# A minibinder against 4-hydroxybenzoyl-CoA thioesterase

The starting design is an 86-residue minibinder that lays a strand and a helix against its target, a bacterial 4-hydroxybenzoyl-CoA thioesterase. None of these binders has been made or tested; all structures and binding effects are predictions.

Target sequence: MPTHTTRYRVIYGDTDQMGVVYYANYLRFFEMGRAAMFRHLGVSYREIEARGYVLPVSEAFCKYHASARYDDVILIETALDSGIRGGIKFNYTIHREADGVSLATGHTRHACITSEGRVVRPPQFLRELLVRKDGGGK

Starting design: GRRSPEAGELTVSVRLRLARPGELVFTFTIDFGGRIIRVTATADFRGRVLTVRVDDRDERDLDLAREVVRNLLSPSLDFEIVFRRS

A model of the two together, with the target as the first chain:
Amino acid sequence: MPTHTTRYRVIYGDTDQMGVVYYANYLRFFEMGRAAMFRHLGVSYREIEARGYVLPVSEAFCKYHASARYDDVILIETALDSGIRGGIKFNYTIHREADGVSLATGHTRHACITSEGRVVRPPQFLRELLVRKDGGGK
Amino acid sequence: GRRSPEAGELTVSVRLRLARPGELVFTFTIDFGGRIIRVTATADFRGRVLTVRVDDRDERDLDLAREVVRNLLSPSLDFEIVFRRS
Repeated sequence: MPTHTTRYRVIYGDTDQMGVVYYANYLRFFEMGRAAMFRHLGVSYREIEARGYVLPVSEAFCKYHASARYDDVILIETALDSGIRGGIKFNYTIHREADGVSLATGHTRHACITSEGRVVRPPQFLRELLVRKDGGGK
Repeated sequence: GRRSPEAGELTVSVRLRLARPGELVFTFTIDFGGRIIRVTATADFRGRVLTVRVDDRDERDLDLAREVVRNLLSPSLDFEIVFRRS
């Protein structure tokens, strides 16, 4: 199962007045993780769109274990789950670098949709990337 | 500011429907600690506009729904997002 770790330092724009990361922004951290993972595998979302496909979220889940705060460094661990049909699934674990505390866990599922709006199975070029082991993106 | 949820979980499910060629309707069901928020997002691929309607009047629900939609529908689609009252 391919994995990728993204390191990110929390800024004020991620937080409320108390310096605590707003819960919905963990979904943006998930996006950071999966976007970086695709680039690591050798493709960007822009390149997928140029081929006539979009991958909208069809399901998201986030369980919150502890709060991230301004200036924390978080590690976003993203894993591609290749076992589903008709779509793409990512699993996420986020922890604070300084003390190793788990902050959030979750997953996203994605549909594959053509430029005409038809739901399709991922095309072959994308399926080939989804089953690759490490090193495909260099 | 926003308040912490007591249950500590966020679940979002999305139903997708092709309303007509070039127009997709996303129906979001957001479950935040047992509070259910429904959101309808209409994507116009010709105009590259995403029109978002939230069917709840609670200010905290509107803020959460707005941020969930922004974070899940990624600007990588390069669509203008317009929030509208239902």

The binder's first strand extends a target sheet, with backbone hydrogen bonds joining binder Gly8, Leu10, Val12 and Val14 to target Tyr64, Cys62, Ala60 and Ser58, respectively. Alongside it, the binder's helix brings Val68, Asn71 and Leu72 around target Leu27. Each variant is compared with the parent sequence, meaning the best design so far.

## R2H and L16Q

R2H and L16Q, placed in the starting design, leave predicted binding where it was. Binder His2 still touches target Tyr22 but lacks the arginine's hydrogen bond. On the first strand, Gln16 keeps the leucine's contact with target Val119 and loses Ile113. Neither lost interaction appears essential, and the parent sequence stands.

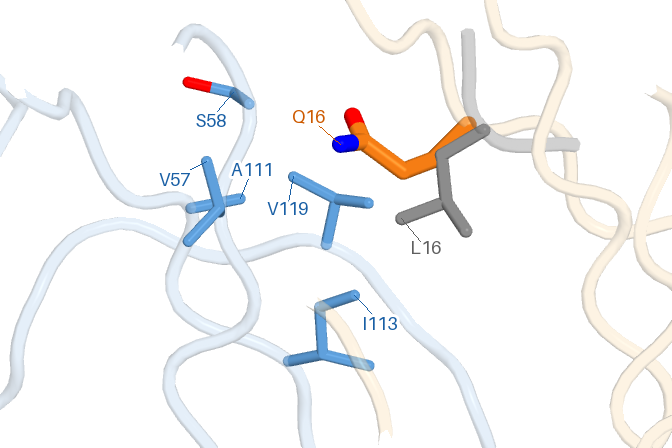
L16Q near target Ile113 and Val119, with the old side chain gray, the new one orange and target residues blue. The close-ups each come from a single predicted structure, whose polar contacts are dashed; the discussion ignores those that don't recur across predictions.

## L10I and S74N

Predicted binding after L10I and S74N is reduced, so both are dropped. Binder Ile10 keeps the backbone bond to target Cys62, but its side chain trades target Leu27 for Cys62. Helix position 74 makes no lasting contact either way. Isoleucine branches closer to the backbone, which may deny it leucine's reach.

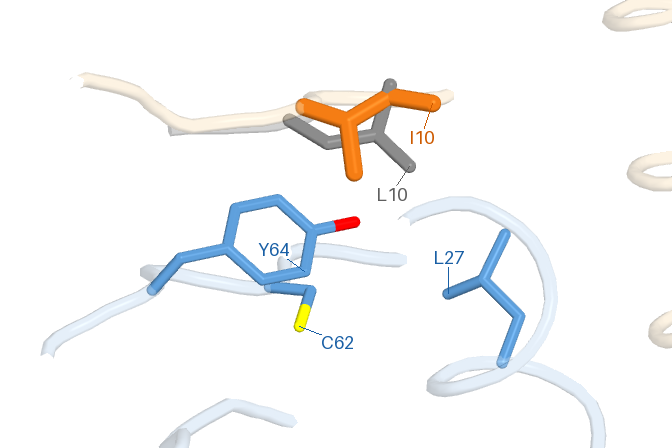
L10I among target Leu27, Cys62 and Tyr64.

## V12R and G22Y

If V12R and G22Y were made, binding would be expected to suffer severely. In the parent, binder Val12 pairs with and rests against target Ala60, while loop residue Gly22 grazes target Glu116. The variant cannot be placed reliably, so its contacts are unknown. A long, charged arginine may fit poorly in valine's nonpolar surroundings. Neither mutation is kept.

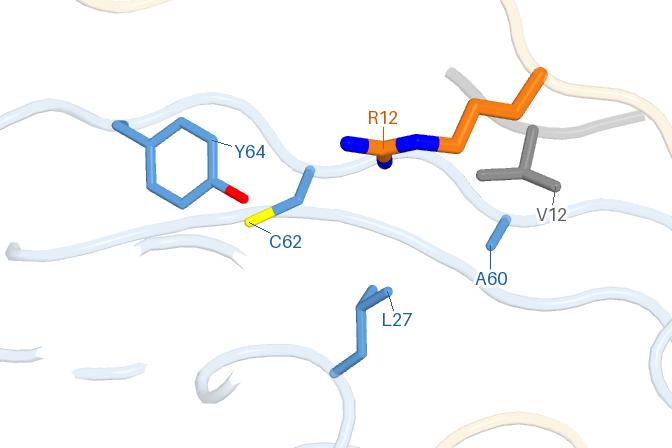
V12R, overlaid on the parent's pose, near target Leu27, Ala60, Cys62 and Tyr64.

## F26I and P75D

F26I and P75D together leave modelled binding unchanged. On the second strand, Ile26 loses the phenylalanine's contact with target Pro56. In the helix, where proline only brushed target Glu31, Asp75 forms a salt bridge with target Arg34 but sits near Glu31's like charge. Gains and losses may cancel, and the parent sequence stays.

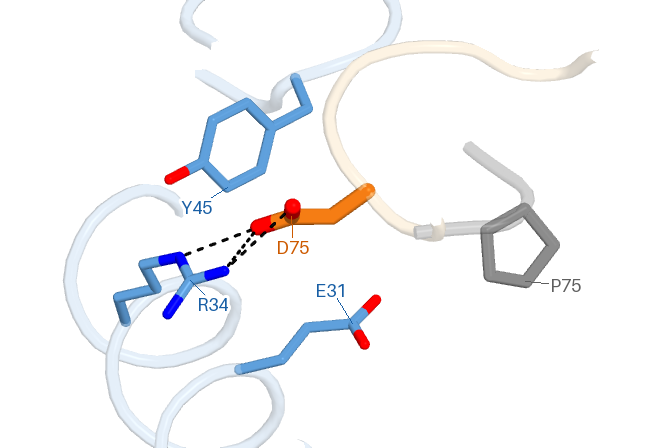
P75D beside target Glu31, Arg34 and Tyr45, with the old binder overlaid on the new pose.

## P5E and L72H

Computed binding after P5E and L72H is sharply reduced, and the pair is discarded. Binder Glu5 gives up proline's contact with target Tyr23. His72 still meets target Leu27, Val57 and Ala60 and adds a backbone bond to Val57, but binder Glu67 and Val68 lose their contacts. A polar ring in this hydrophobic patch may unsettle the helix.

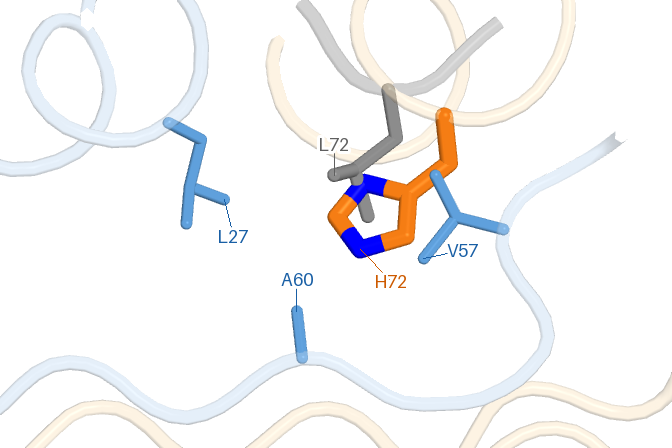
L72H against target Leu27, Val57 and Ala60.

## G8P and T27S

If G8P and T27S were made, binding would be expected to improve. Binder Pro8 preserves glycine's backbone bond to target Tyr64 and adds contact with Tyr23 and Tyr64. Second-strand position 27 has no stable contact before or after. Proline is the likelier contributor, offering nonpolar surface and perhaps stiffening the loop, though no variant isolates it. Both mutations enter the parent sequence.

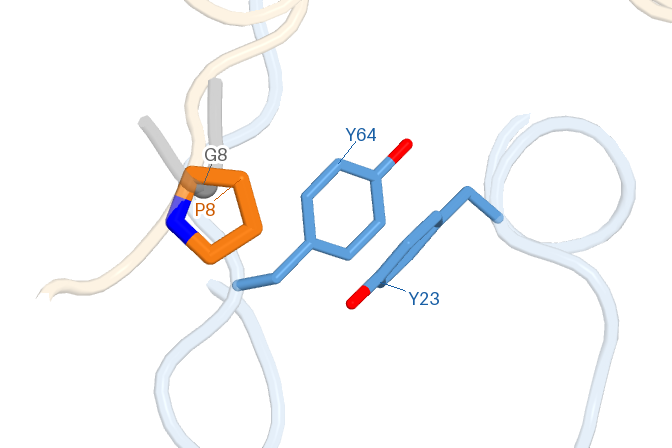
G8P beside target Tyr23 and Tyr64.

## T11S and F26L

T11S and F26L, placed in the new parent, do not shift predicted binding and are not retained. Binder Ser11, like threonine, only skims target Ala60 and Phe61. Leu26 loses the aromatic ring's contacts with target Pro56 and Ile113, again suggesting that this ring is dispensable.

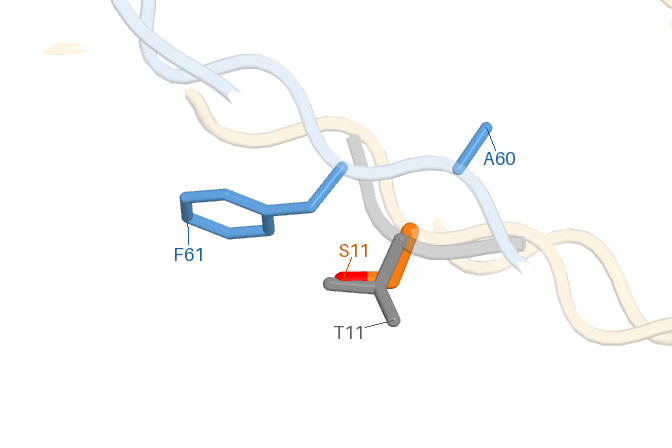
T11S next to target Ala60 and Phe61.

## N71F and L72T

Modelled binding after N71F and L72T is much weaker. Binder Phe71 reaches new partners, including target Arg34 and Thr108, but forfeits asparagine's hydrogen bonds to target Ala24 and Asn25. The smaller Thr72 holds target Val57 while losing Leu27 and Ala60. The new aromatic contacts apparently cannot replace the original polar and hydrophobic fit, so the parent stands.

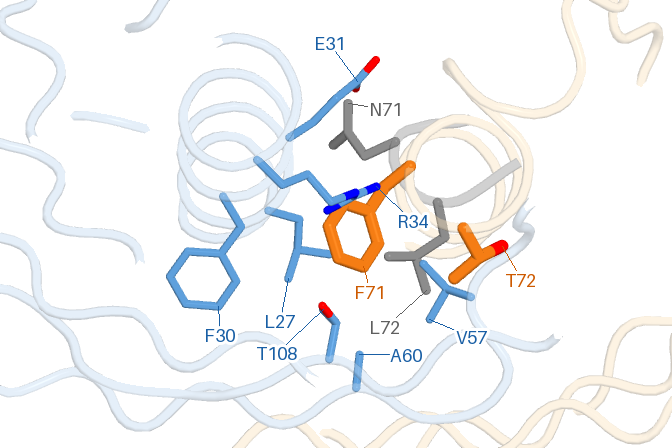
N71F and L72T among target Leu27, Arg34, Val57, Ala60 and Thr108.

## F32L and L72Y

With F32L and L72Y, binding would be badly compromised, according to the prediction. Second-strand Leu32 preserves the contact with target Tyr23. Binder Tyr72 keeps target Val57 and Ala60, but both it and binder Val68 lose target Leu27. Tyrosine may be too bulky for leucine's place. Neither mutation goes forward.

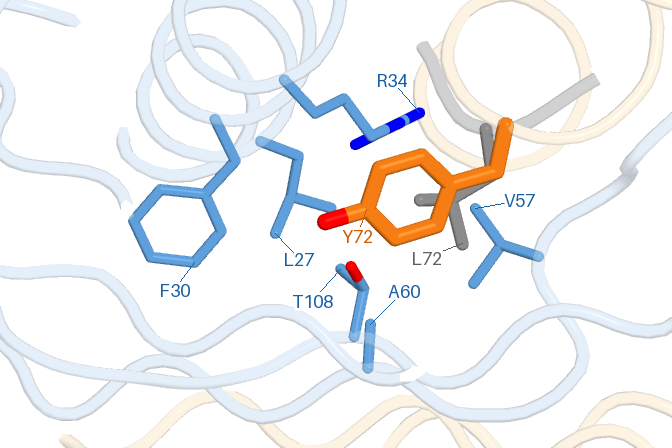
L72Y with target Leu27, Phe30, Val57 and Ala60.

## P8F and L16M

P8F and L16M leave computed binding about level, and the parent is unchanged. Binder Phe8 keeps the backbone bond to target Tyr64 without proline's packing against the tyrosines. Met16 moves from target Ile113 and Val119 to Ser58 and Ala111. The contacts do not explain why losing proline costs nothing overall.

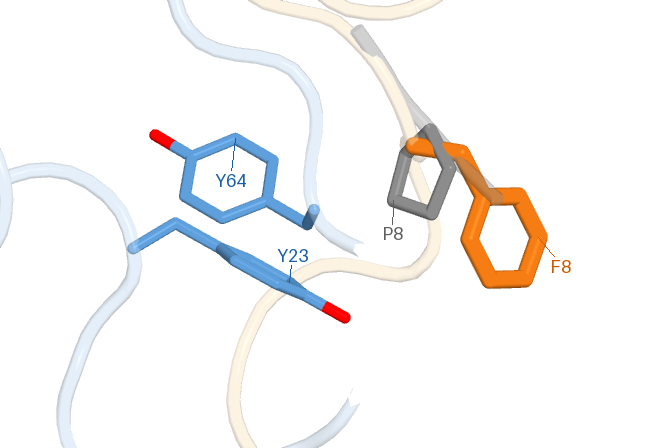
P8F near target Tyr23 and Tyr64.

## F32L and N71D

Predicted binding after F32L and N71D is reduced, so both are set aside. Binder Leu32 again retains target Tyr23. Asp71 lies against target Leu27 and Arg28 but loses the hydrogen bonds to Ala24 and Asn25. This plausibly matters because aspartate, although shaped like asparagine, has no side-chain hydrogen to donate to a backbone carbonyl.

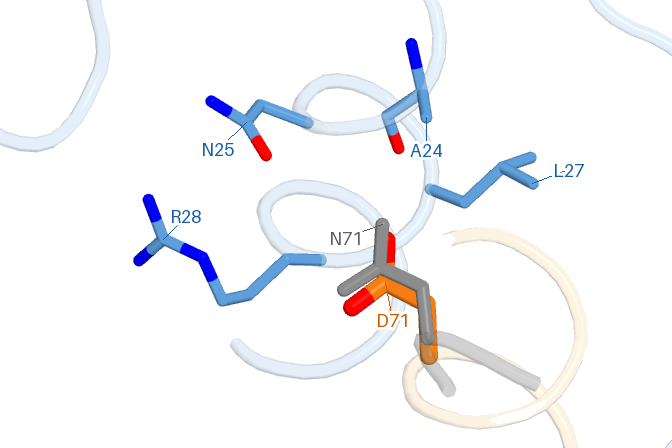
N71D beside target Ala24, Asn25, Leu27 and Arg28.

## T11R and D63R

If T11R and D63R were made, binding would be expected to strengthen. Binder Thr11 and Asp63 scarcely reach target Phe61 and Tyr22, respectively, whereas the arginines settle against them. Arginine's length and flat, positive tip suit aromatic surfaces, which may explain the gain, though the two contributions cannot be separated. Both join the parent sequence.

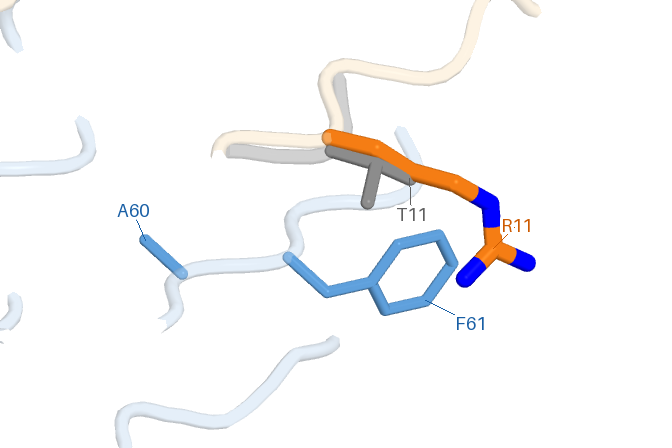
T11R alongside target Ala60 and Phe61.

## L64E and L77Y

L64E and L77Y, placed in this parent, shift predicted binding unfavorably and are dropped. Helix residue Glu64 exchanges a backbone hydrogen bond to target Tyr22 for a bond to Tyr23. Loop residue Tyr77 keeps target Val54 and adds Pro56. However, binder Pro8, Arg63 and Val68 lose target Tyr23, Tyr22 and Leu27, respectively, which may outweigh that addition.

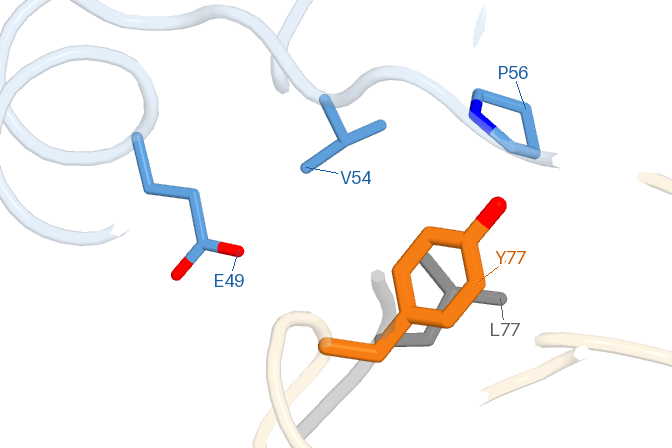
L77Y near target Glu49, Val54 and Pro56.

## N71Y and L77M

Modelled binding after N71Y and L77M is weaker. Binder Tyr71 still hydrogen-bonds to target Asn25 but no longer to the backbone of Ala24, and Met77 lets go of target Val54. Either loss could contribute, and neither mutation is kept.

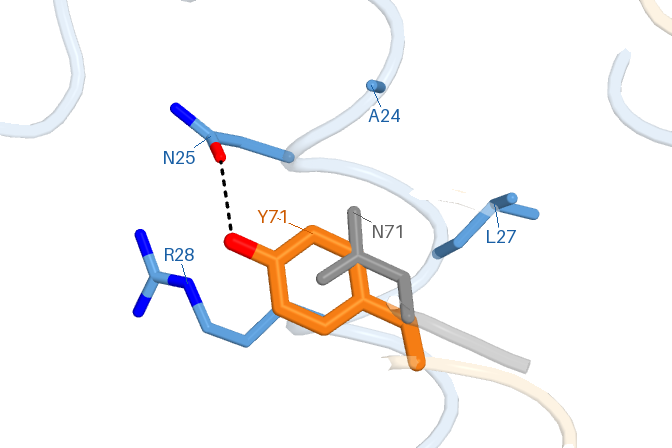
N71Y among target Ala24, Asn25, Leu27 and Arg28.

## A7L and E9V

If A7L and E9V were made, binding would be expected to stay much the same. Where binder Ala7 grazed target Tyr64, leucine lies against Tyr64, His65 and Ala66. Binder Val9 keeps target Phe61 but loses the salt bridge to Lys63, and binder Pro8 disengages from target Tyr64. The trade appears even, so the parent stays.

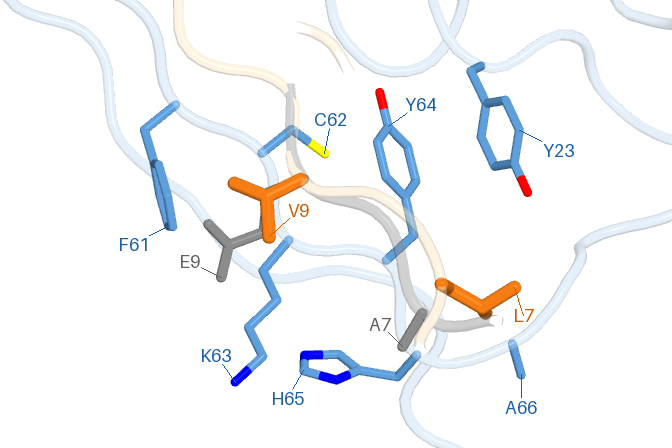
A7L and E9V along target Phe61, Lys63, Tyr64, His65 and Ala66.

## R63K and V68I

R63K and V68I leave predicted binding where it was and are not adopted. Binder Lys63 still rests on target Tyr22, and Ile68 on target Leu27. Both helix mutations conserve side-chain character, which probably explains the tolerance.

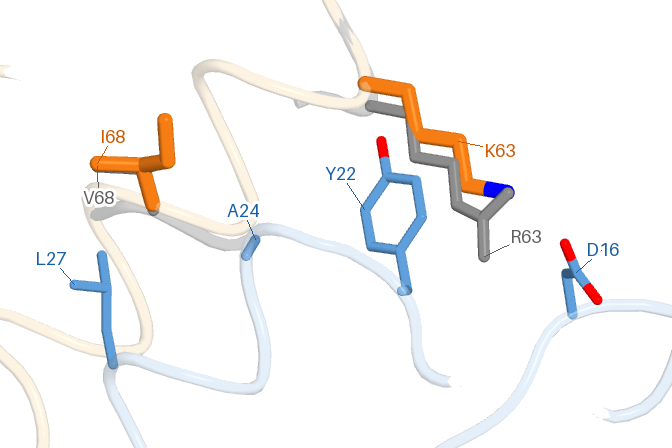
R63K and V68I near target Asp16, Tyr22, Ala24 and Leu27.

## L24I and L72R

Computed binding after L24I and L72R is greatly reduced. Second-strand Ile24 keeps target Ile113 and adds Gly117. Binder Arg72 retains target Val57 but loses Leu27 and Ala60, and neighboring Asn71 loses its bond to target Asn25. A charge in this hydrophobic patch is the likelier cause. Both mutations are discarded.

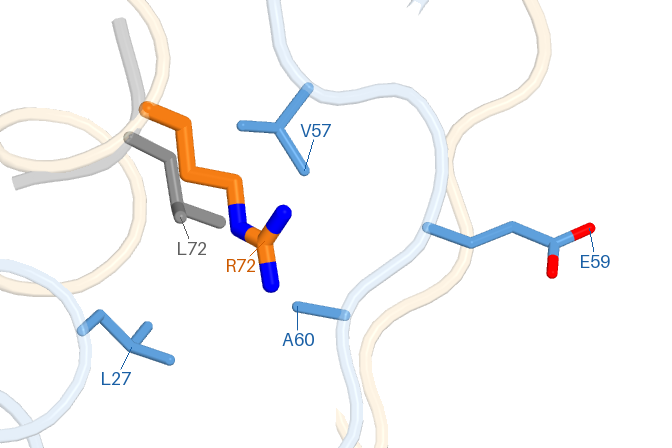
L72R with target Leu27, Val57, Glu59 and Ala60.

## The final design and what the target favors

The best design carries G8P, T11R, T27S and D63R, and is predicted to bind better than the start.

Final design: GRRSPEAPELRVSVRLRLARPGELVFSFTIDFGGRIIRVTATADFRGRVLTVRVDDRDERDLRLAREVVRNLLSPSLDFEIVFRRS

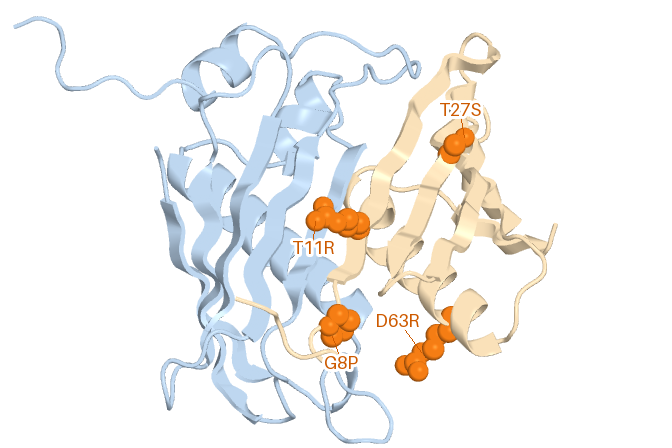
The final complex, with the target pale blue, the binder pale orange and the mutated side chains as orange spheres.

The predictions favor a binder strand paired with the target from Ser58 to Tyr64, with leucine at binder position 10 and a small hydrophobic residue at 12. On the helix, they favor valine or isoleucine at 68, asparagine at 71 to hydrogen-bond with target Ala24 and Asn25, and leucine at 72 against target Leu27, Val57 and Ala60. Every variant replacing Leu72 fares far worse, and every one replacing Asn71 loses ground, although mutations always come in pairs, so individual roles are inferred.

Predicted gains accompany new contact with the target's aromatic residues, through proline at binder position 8 and long, positive side chains at 11 and 63. Binder positions 9, 16 and 26 appear more forgiving. The predictions argue against arginine at 12, acidic residues at 64 or 71, aromatic rings at 71, and polar, charged or bulky replacements at 72.